The surface this binder covers on proline–tRNA ligase combines a small hydrophobic patch, a stretch of exposed backbone and a rim rich in lysines. Every structure and outcome here is a computed view of that interface, and none is a laboratory measurement.

Here is the target: MAIEEVREYFNKWDMADKILEFDVSSATVELAAQAVGCEPKRIAKTLSFMVDGKAILIVVAGDAKIDNSKYKSQFSTKAKMLTPDEVIDLVGHAVGGVCPFGIKDGVNVYLDESLKRFKTVFPACGSSNSAIELTIDELEKYSNYSSWIDVCKGWE

And here is our first baseline, a helical minibinder of 91 residues: QSPDEQRLEFFKLQMLEFMEENADEENPEGFKDAEEQFEEMVGLMKKFAKELKDKKLKKKLENFIKEMQKLMEEVKKLRKEGDFEKIRKLV

Modelled complex:
């Protein structure tokens, strides 16, 4: 269901044919890297949080983890992940397939500086067995991002 | 896959992602916040387990909850020892 919404989203730019679908799970960074055949750090994982009553997404590199101090400086609150029901209700995708594509209105998307190391990255496409290879410029365009932020550790 | 099976899978994936992101938090105040969120998630999973009519699925969720609580206790033990590399390997 969610991958079909992402397909329709990408059809606006004739990019739906670029979506990769796997016979195996890609729901974790390690599984996605194996399925795609890339280094884990080139996987773009999408994390979801509640900030001031609104859902946000932060897209980060596969080797990056949220640094809670940087997060708190950026958003003026501690990090609180969305529950599975909140992901469905507020973002529109299910856990395991969260991505910034084809999401509900009112969700702010942020891109983390950890992604800028790479020419292309592999975000998920709304299912636990899909991904797409995007340049950083394409990620900016298709994610309809609000801003770049620096809220991760472990990638420098 | 039934709606209840899907919802159980979503809780499992979200909890595993939560542990990967938070178990090795070195700042004690940050870890205290993570513990509070963990307990909230456990509470939601227990509520879901009480609502499940499928006894096999209920048992599966209850076992997962027990596994996650055991994992958190091991994380706390390793944190007292200062062994964050073992924590990262565990989660």
């Amino acid at each position: 269901m969610a991958i079909e919404e992402v397909r329709e989203y990408f059809n606006k730019w004739d990019m739906a044919d670029k979506i990769l679908e796997f016979d195996v799970s890609s729901a974790t960074v390690e599984l996605a890297a194996q399925a795609v055949g890339c280094e884990p750090k080139r996987i773009a994982k999408t994390l979801s949080f509640m900030v001031d009553g609104k859902a946000i997404l932060i897209v980060v590199a596969g080797d990056a983890k949220i640094d809670n101090s940087k997060y708190k400086s950026q958003f003026s609150t501690k990090a609180k992940m969305l529950t599975p029901d909140e992901v469905i209700d507020l973002v529109g995708h299910a856990v395991g397939g969260v991505c910034p594509f084809g999401i509900k209105d009112g969700v702010n998307v942020y891109l983390d500086e950890s992604l800028k190391r790479f020419k292309t990255v592999f975000p998920a496409c709304g299912s636990s067995n899909s991904a797409i290879e995007l340049t950083i410029d394409e990620l900016e365009k298709y994610s309809n991002y609000s801003s770049w932020i620096d809220v991760c550790k472990g990638w420098e | 896959q039934s709606p209840d099976e899907q919802r159980l899978e979503f809780f499992k994936l979200q909890m595993l992602e939560f542990m990967e992101e938070n178990a090795d938090e070195e700042n004690p105040e940050g870890f205290k916040d993570a513990e509070e969120q963990f307990e909230e998630m456990v509470g939601l999973m227990k509520k879901f387990a009480k609502e499940l009519k499928d006894k096999k699925l209920k048992k599966k969720l209850e076992n997962f909850i027990k596994e996650m609580q055991k994992l958190m206790e091991e994380v706390k033990k390793l944190r007292k020892e200062g062994d964050f590399e073992k924590i990262r390997k565990l989660v």

We begin with histidine in place of Arg7 and tryptophan in place of Phe18, both on the binder's first helix. There is reason to expect much weaker binding. Histidine touches the target's Pro84 but reduces the salt bridge with its Asp85 to a hydrogen bond, while tryptophan still meets target Met81. Either change could be responsible.

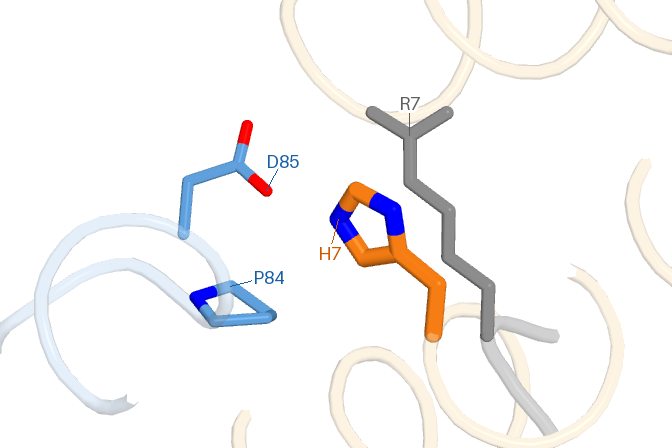
Histidine (orange) in place of Arg7 (gray), with target Pro84 and Asp85 in blue. The close-ups each come from a single predicted structure, whose polar contacts are dashed; the discussion ignores those that don't recur across predictions.

Next, proline in place of both Glu17, in the first helix, and Glu25, in the following loop. This seems to hurt predicted binding badly. The glutamates contact the target's Leu47, Met81 and Asn68, but the variant cannot be placed reliably. Proline lacks an amide hydrogen and may disrupt the helix.

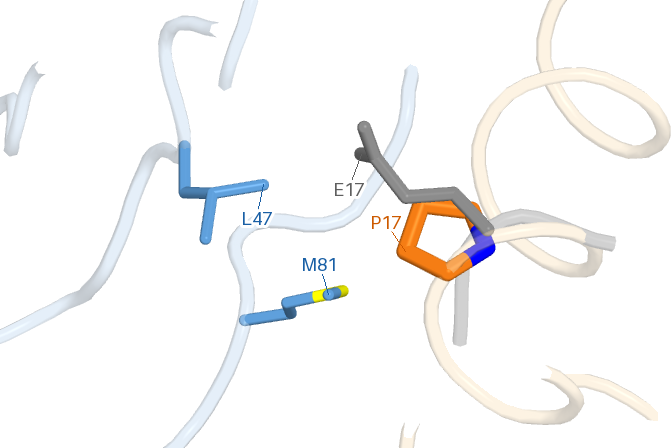
Proline in place of Glu17, overlaid on the earlier pose beside target Leu47 and Met81.

With lysine in place of Gln14, the design loses to the baseline on predicted affinity. This first-helix glutamine lies against target Pro84 and Val95 and hydrogen bonds to the backbone of Leu82. Lysine trades all that for contact with target Met81, suggesting that a long, charged side chain fits poorly.

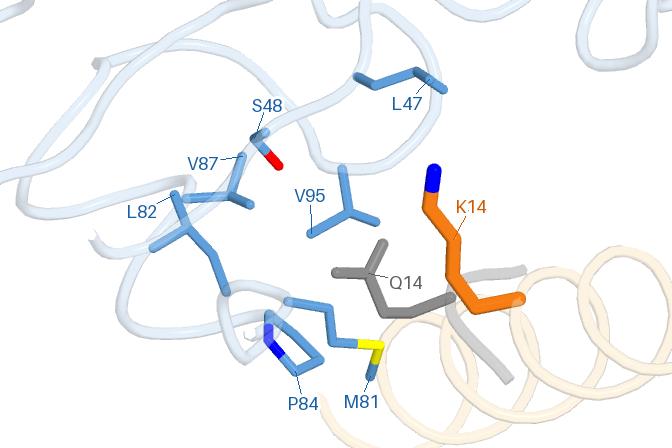
Lysine in place of Gln14, with target Met81, Leu82, Pro84 and Val95.

Take glutamate in place of Leu13 and tyrosine in place of Glu40, and we can expect much weaker binding. The first helix gives up leucine's hydrophobic contact with target Val95. On the second, tyrosine bonds to the backbone of target Met81 but forfeits a salt bridge with Lys80. The binder shifts, and its bond to target Leu82 goes too.

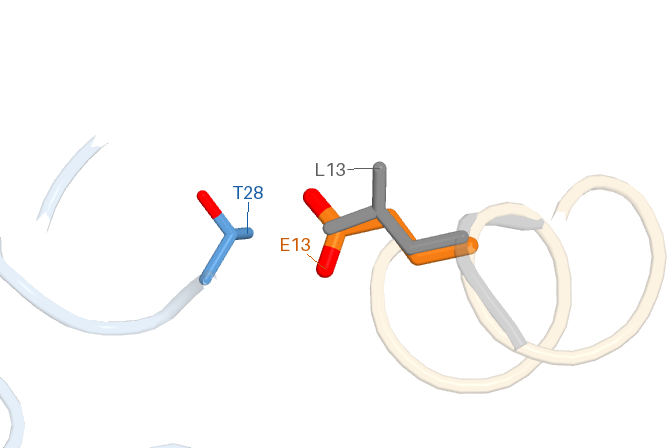
Glutamate in place of Leu13 near target Thr28, with the old binder overlaid on the new pose.

Serine in place of Glu21, with tryptophan in place of Gln37, seems to matter little for predicted binding. Serine, on the first helix, loses the salt bridge to target Lys45 but keeps a hydrogen bond to the backbone of Ile66. Tryptophan, on the second, exchanges a bond to target Ala79 for contact with Met81. The effects may offset each other.

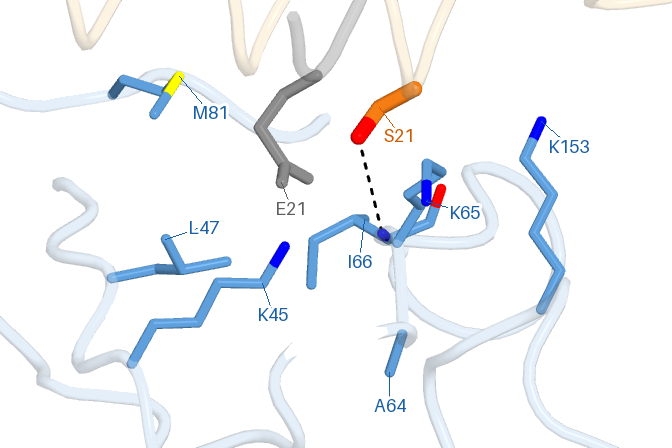
Serine in place of Glu21, with target Lys45, Lys65, Ile66 and Lys153.

Isoleucine in place of Phe18 falls behind the baseline on modelled affinity. Both side chains touch target Met81, but elsewhere a hydrogen bond to target Lys65 and a salt bridge to Lys78 disappear. Perhaps the branched side chain seats the helix differently.

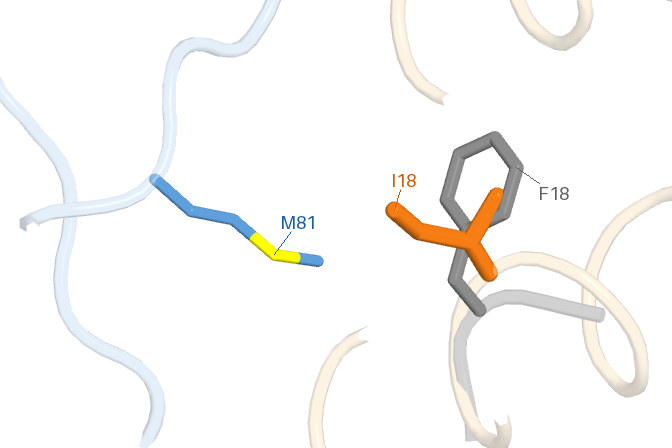
Isoleucine in place of Phe18 beside target Met81, with the old binder overlaid on the new pose.

Now proline in place of Glu17 alone. Binding is expected to be far weaker. Contact with target Leu47 and Met81 vanishes, and the binder's Glu20 and Asp24 lose their bonds to target Lys65. So this proline is damaging by itself, probably by distorting the helix.

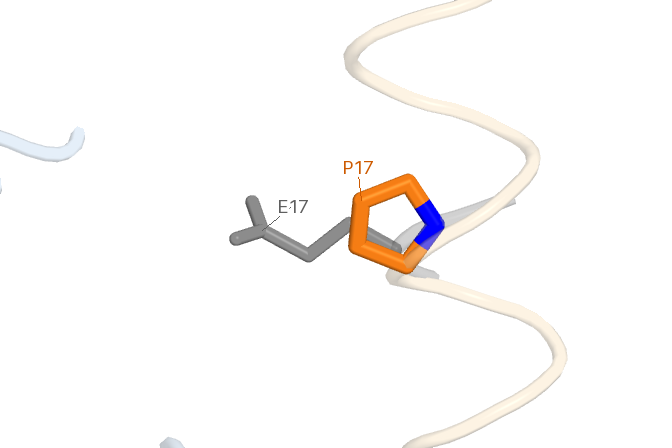
Proline in place of Glu17, with the old binder overlaid on the new pose.

Lysine in place of Leu16, on the first helix, seems to help predicted binding. Neither residue touches the target consistently, so the effect may be indirect: the binder's Leu13 now reaches target Ala27, and its Gln37 bonds to the backbone of target Met81. This becomes the baseline.

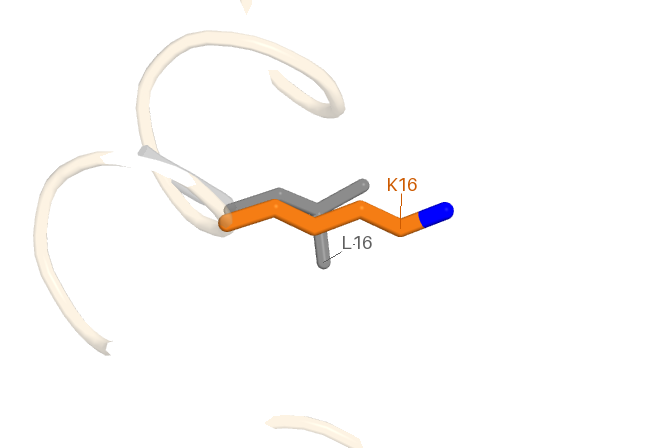
Lysine in place of the binder's Leu16.

Histidine in place of both Gln14 and Glu25 wins on predicted affinity. His14 keeps the bond to target Leu82 and settles against Thr83, Pro84 and Val95. His25 keeps the bond to target Asn68 and also rests on it. Rings that can hydrogen bond plausibly suit these spots, though we cannot divide the credit. Both carry forward.

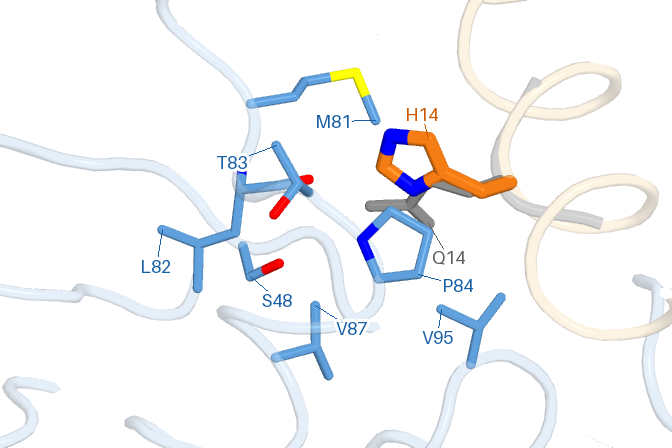
Histidine in place of Gln14, with target Leu82, Thr83, Pro84 and Val95.

With aspartate in place of Glu20 and alanine in place of Leu44, there is reason to expect weaker binding. Aspartate keeps the first helix's backbone bond to target Lys65 and avoids the like charge of target Glu30. Alanine, on the second helix, no longer reaches target Thr83, which may be the cost.

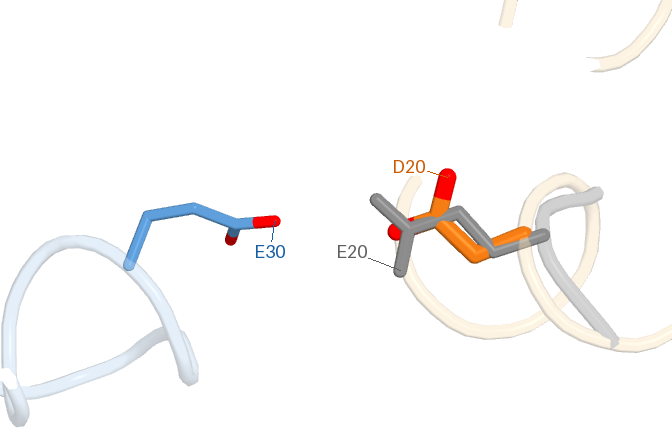
Aspartate in place of Glu20, near target Glu30.

Valine in place of His14 appears to hurt modelled binding. It still covers target Pro84 and Val95, but it misses Thr83 and has no polar group to offer Leu82. Both reach and hydrogen bonding may count.

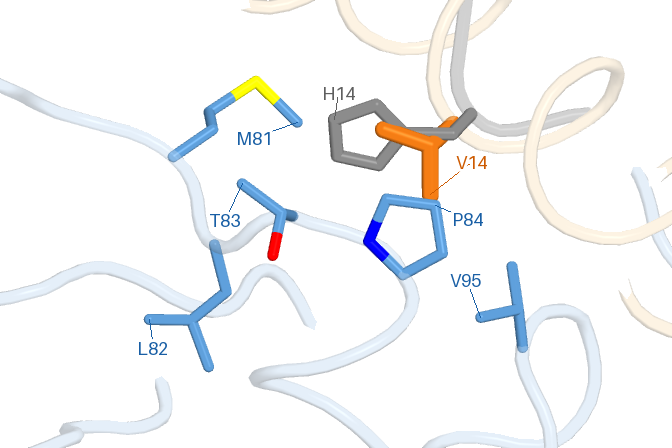
Valine in place of His14, with target Leu82, Thr83, Pro84 and Val95.

Alanine in place of Glu21 loses heavily on predicted affinity. The links to target Lys45 and Ile66 both go, and the binder shifts. Remember that the serine design keeps the Ile66 hydrogen bond and ties. That bond may matter more than the salt bridge, although serine comes with a second change.

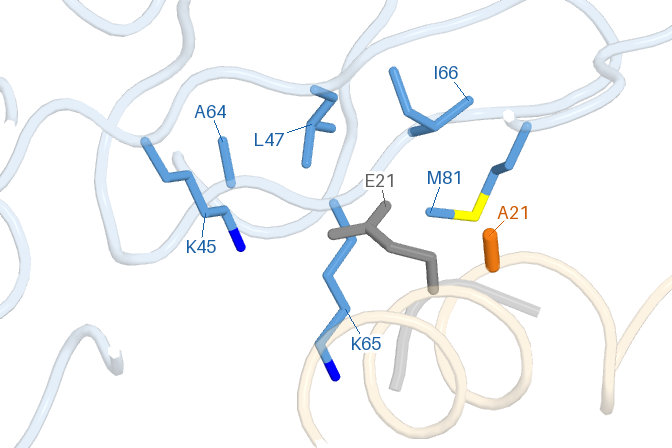
Alanine in place of Glu21, with target Lys45, Leu47, Lys65 and Ile66.

With leucine in place of His14 and tyrosine in place of Glu17, we expect binding to be neither stronger nor weaker. Leucine loses the bond to target Leu82 but, unlike valine, still reaches Thr83. Tyrosine leaves target Leu47 and Met81 for Val95 and a bond to the backbone of Ala27, possibly compensating. The baseline stands.

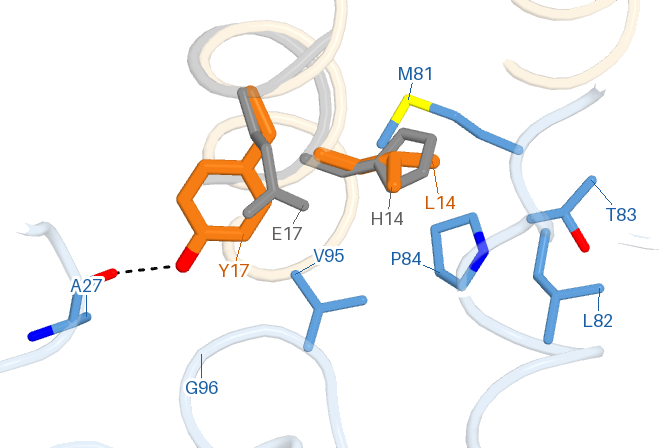
Leucine in place of His14 and tyrosine in place of Glu17, with target Ala27, Leu82, Thr83 and Val95.

Tryptophan in place of Glu20, with glutamine in place of His25, seems to make little difference to computed binding. Tryptophan removes a charge near target Glu30 and lies along Ala64 and Lys65. Glutamine keeps the hydrogen bond to target Asn68 without the ring's packing. Neither change is kept.

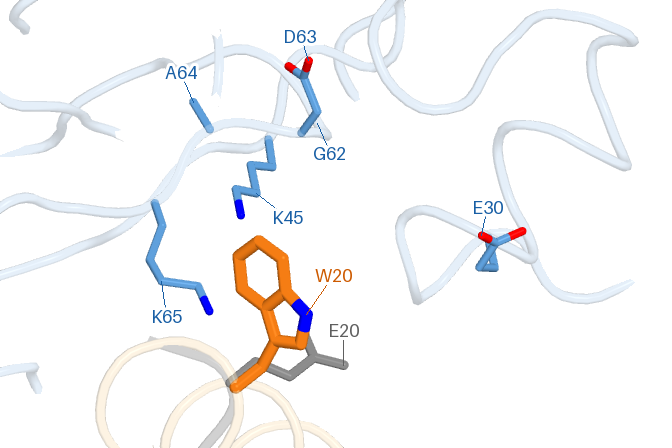
Tryptophan in place of Glu20, with target Glu30, Ala64 and Lys65.

Valine in place of Glu17 and leucine in place of Met41 together tie with the baseline on predicted affinity. Valine only grazes target Leu47 and Met81, while leucine, on the second helix, keeps target Thr83 but loses Pro84. The contacts do not explain why this costs so little. We stay with the baseline.

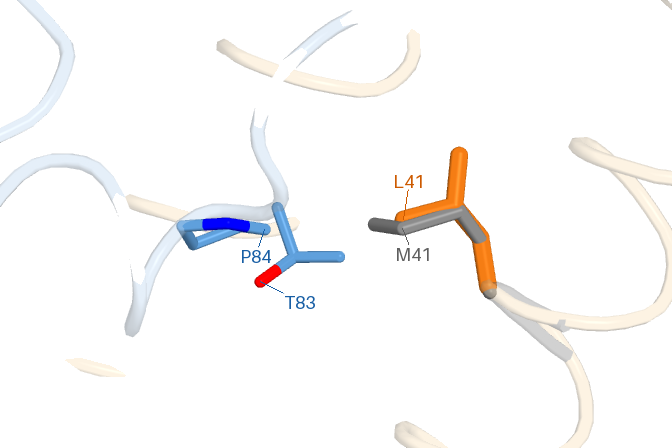
Leucine in place of Met41, beside target Thr83 and Pro84.

Put methionine in place of Phe11 and glutamine in place of His14, and binding is expected to weaken greatly. Both first-helix residues still touch target Pro84, and the Leu82 bond survives. But glutamine misses target Thr83 and Val95, and the binder's Leu13 also lets go of Val95. Thinner packing is a plausible cause, though neither change is isolated.

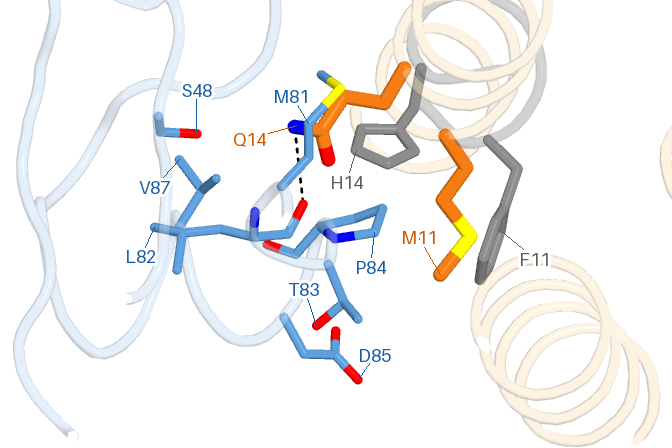
Methionine in place of Phe11 and glutamine in place of His14, with target Leu82, Thr83 and Pro84.

Serine in place of Phe10, with lysine in place of Glu20, seems to leave predicted binding about level. The first helix loses a ring that covers target Ile88 and Ala94, while lysine removes the repulsion with target Glu30. These may cancel, and the baseline holds.

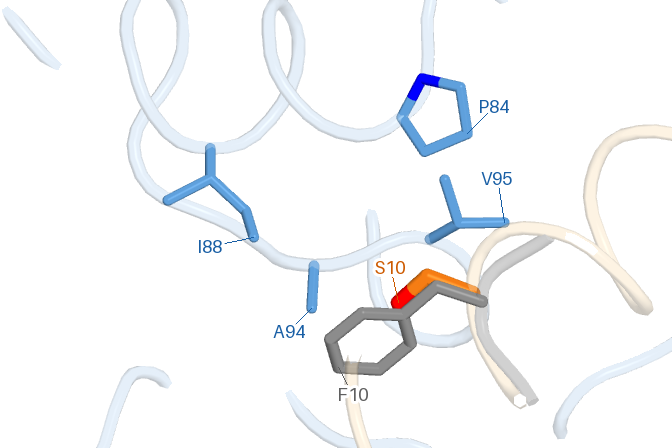
Serine in place of Phe10, with target Pro84, Ile88, Ala94 and Val95.

Glutamate in place of His25, with phenylalanine in place of the binder's Gly30, beats the baseline on predicted affinity. Glutamate, the starting residue, keeps the bond to target Asn68. Where glycine on the second helix hardly reaches the target, phenylalanine spreads across its Asn68, Ser69, Lys72 and Lys78. The lysines' hydrocarbon stems can cradle a ring, which probably outweighs the lost salt bridge between binder Asp33 and target Lys78, though the ring is never tried alone. Both changes are kept.

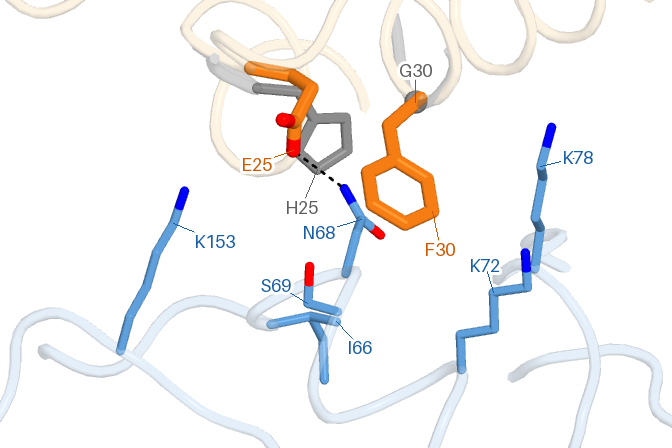
Phenylalanine in place of Gly30 and glutamate in place of His25, with target Asn68, Ser69, Lys72 and Lys78.

That design is the best of the series, with a confidently modelled interface and far better predicted binding than the start. It differs from the start by His14, Lys16 and Phe30.

Its sequence is: QSPDEQRLEFFKLHMKEFMEENADEENPEFFKDAEEQFEEMVGLMKKFAKELKDKKLKKKLENFIKEMQKLMEEVKKLRKEGDFEKIRKLV

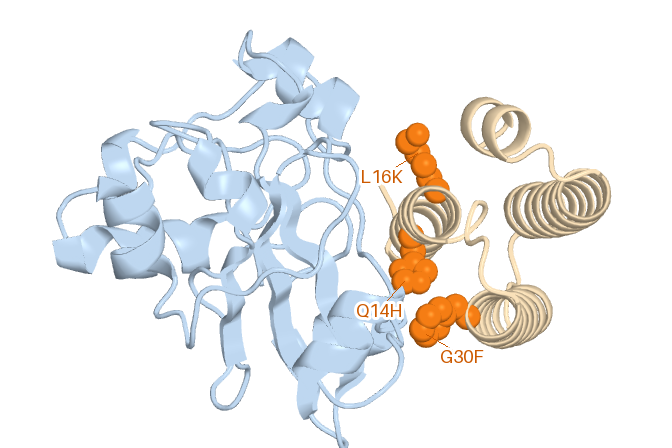
The final complex, with the target pale blue, the binder pale orange and the side chains that differ from the start as orange spheres.

So what does this target want? Along the binder's first helix, the predictions favor hydrophobic cover for target Pro84, Val95 and Met81, supplied here by Phe11, Leu13 and Phe18. At binder position 14 they favor a side chain like histidine, which packs broadly and bonds to the backbone of target Leu82. At position 21 they favor a hydrogen bond to target Ile66, with glutamate adding a salt bridge to Lys45. Lysine is preferred to leucine at position 16.

Beyond that helix, the favored designs have a polar residue at 25 for target Asn68, a ring at 30 against the lysine rim, and Gln37, Glu40 and Leu44 along the target's loop from Ala79 to Thr83. Binder positions 10, 17 and 20 look more forgiving, though only in paired changes. The predictions argue against proline at 17, lysine or valine at 14, isoleucine at 18 and alanine at 21, and, less certainly, against a negative charge at 13.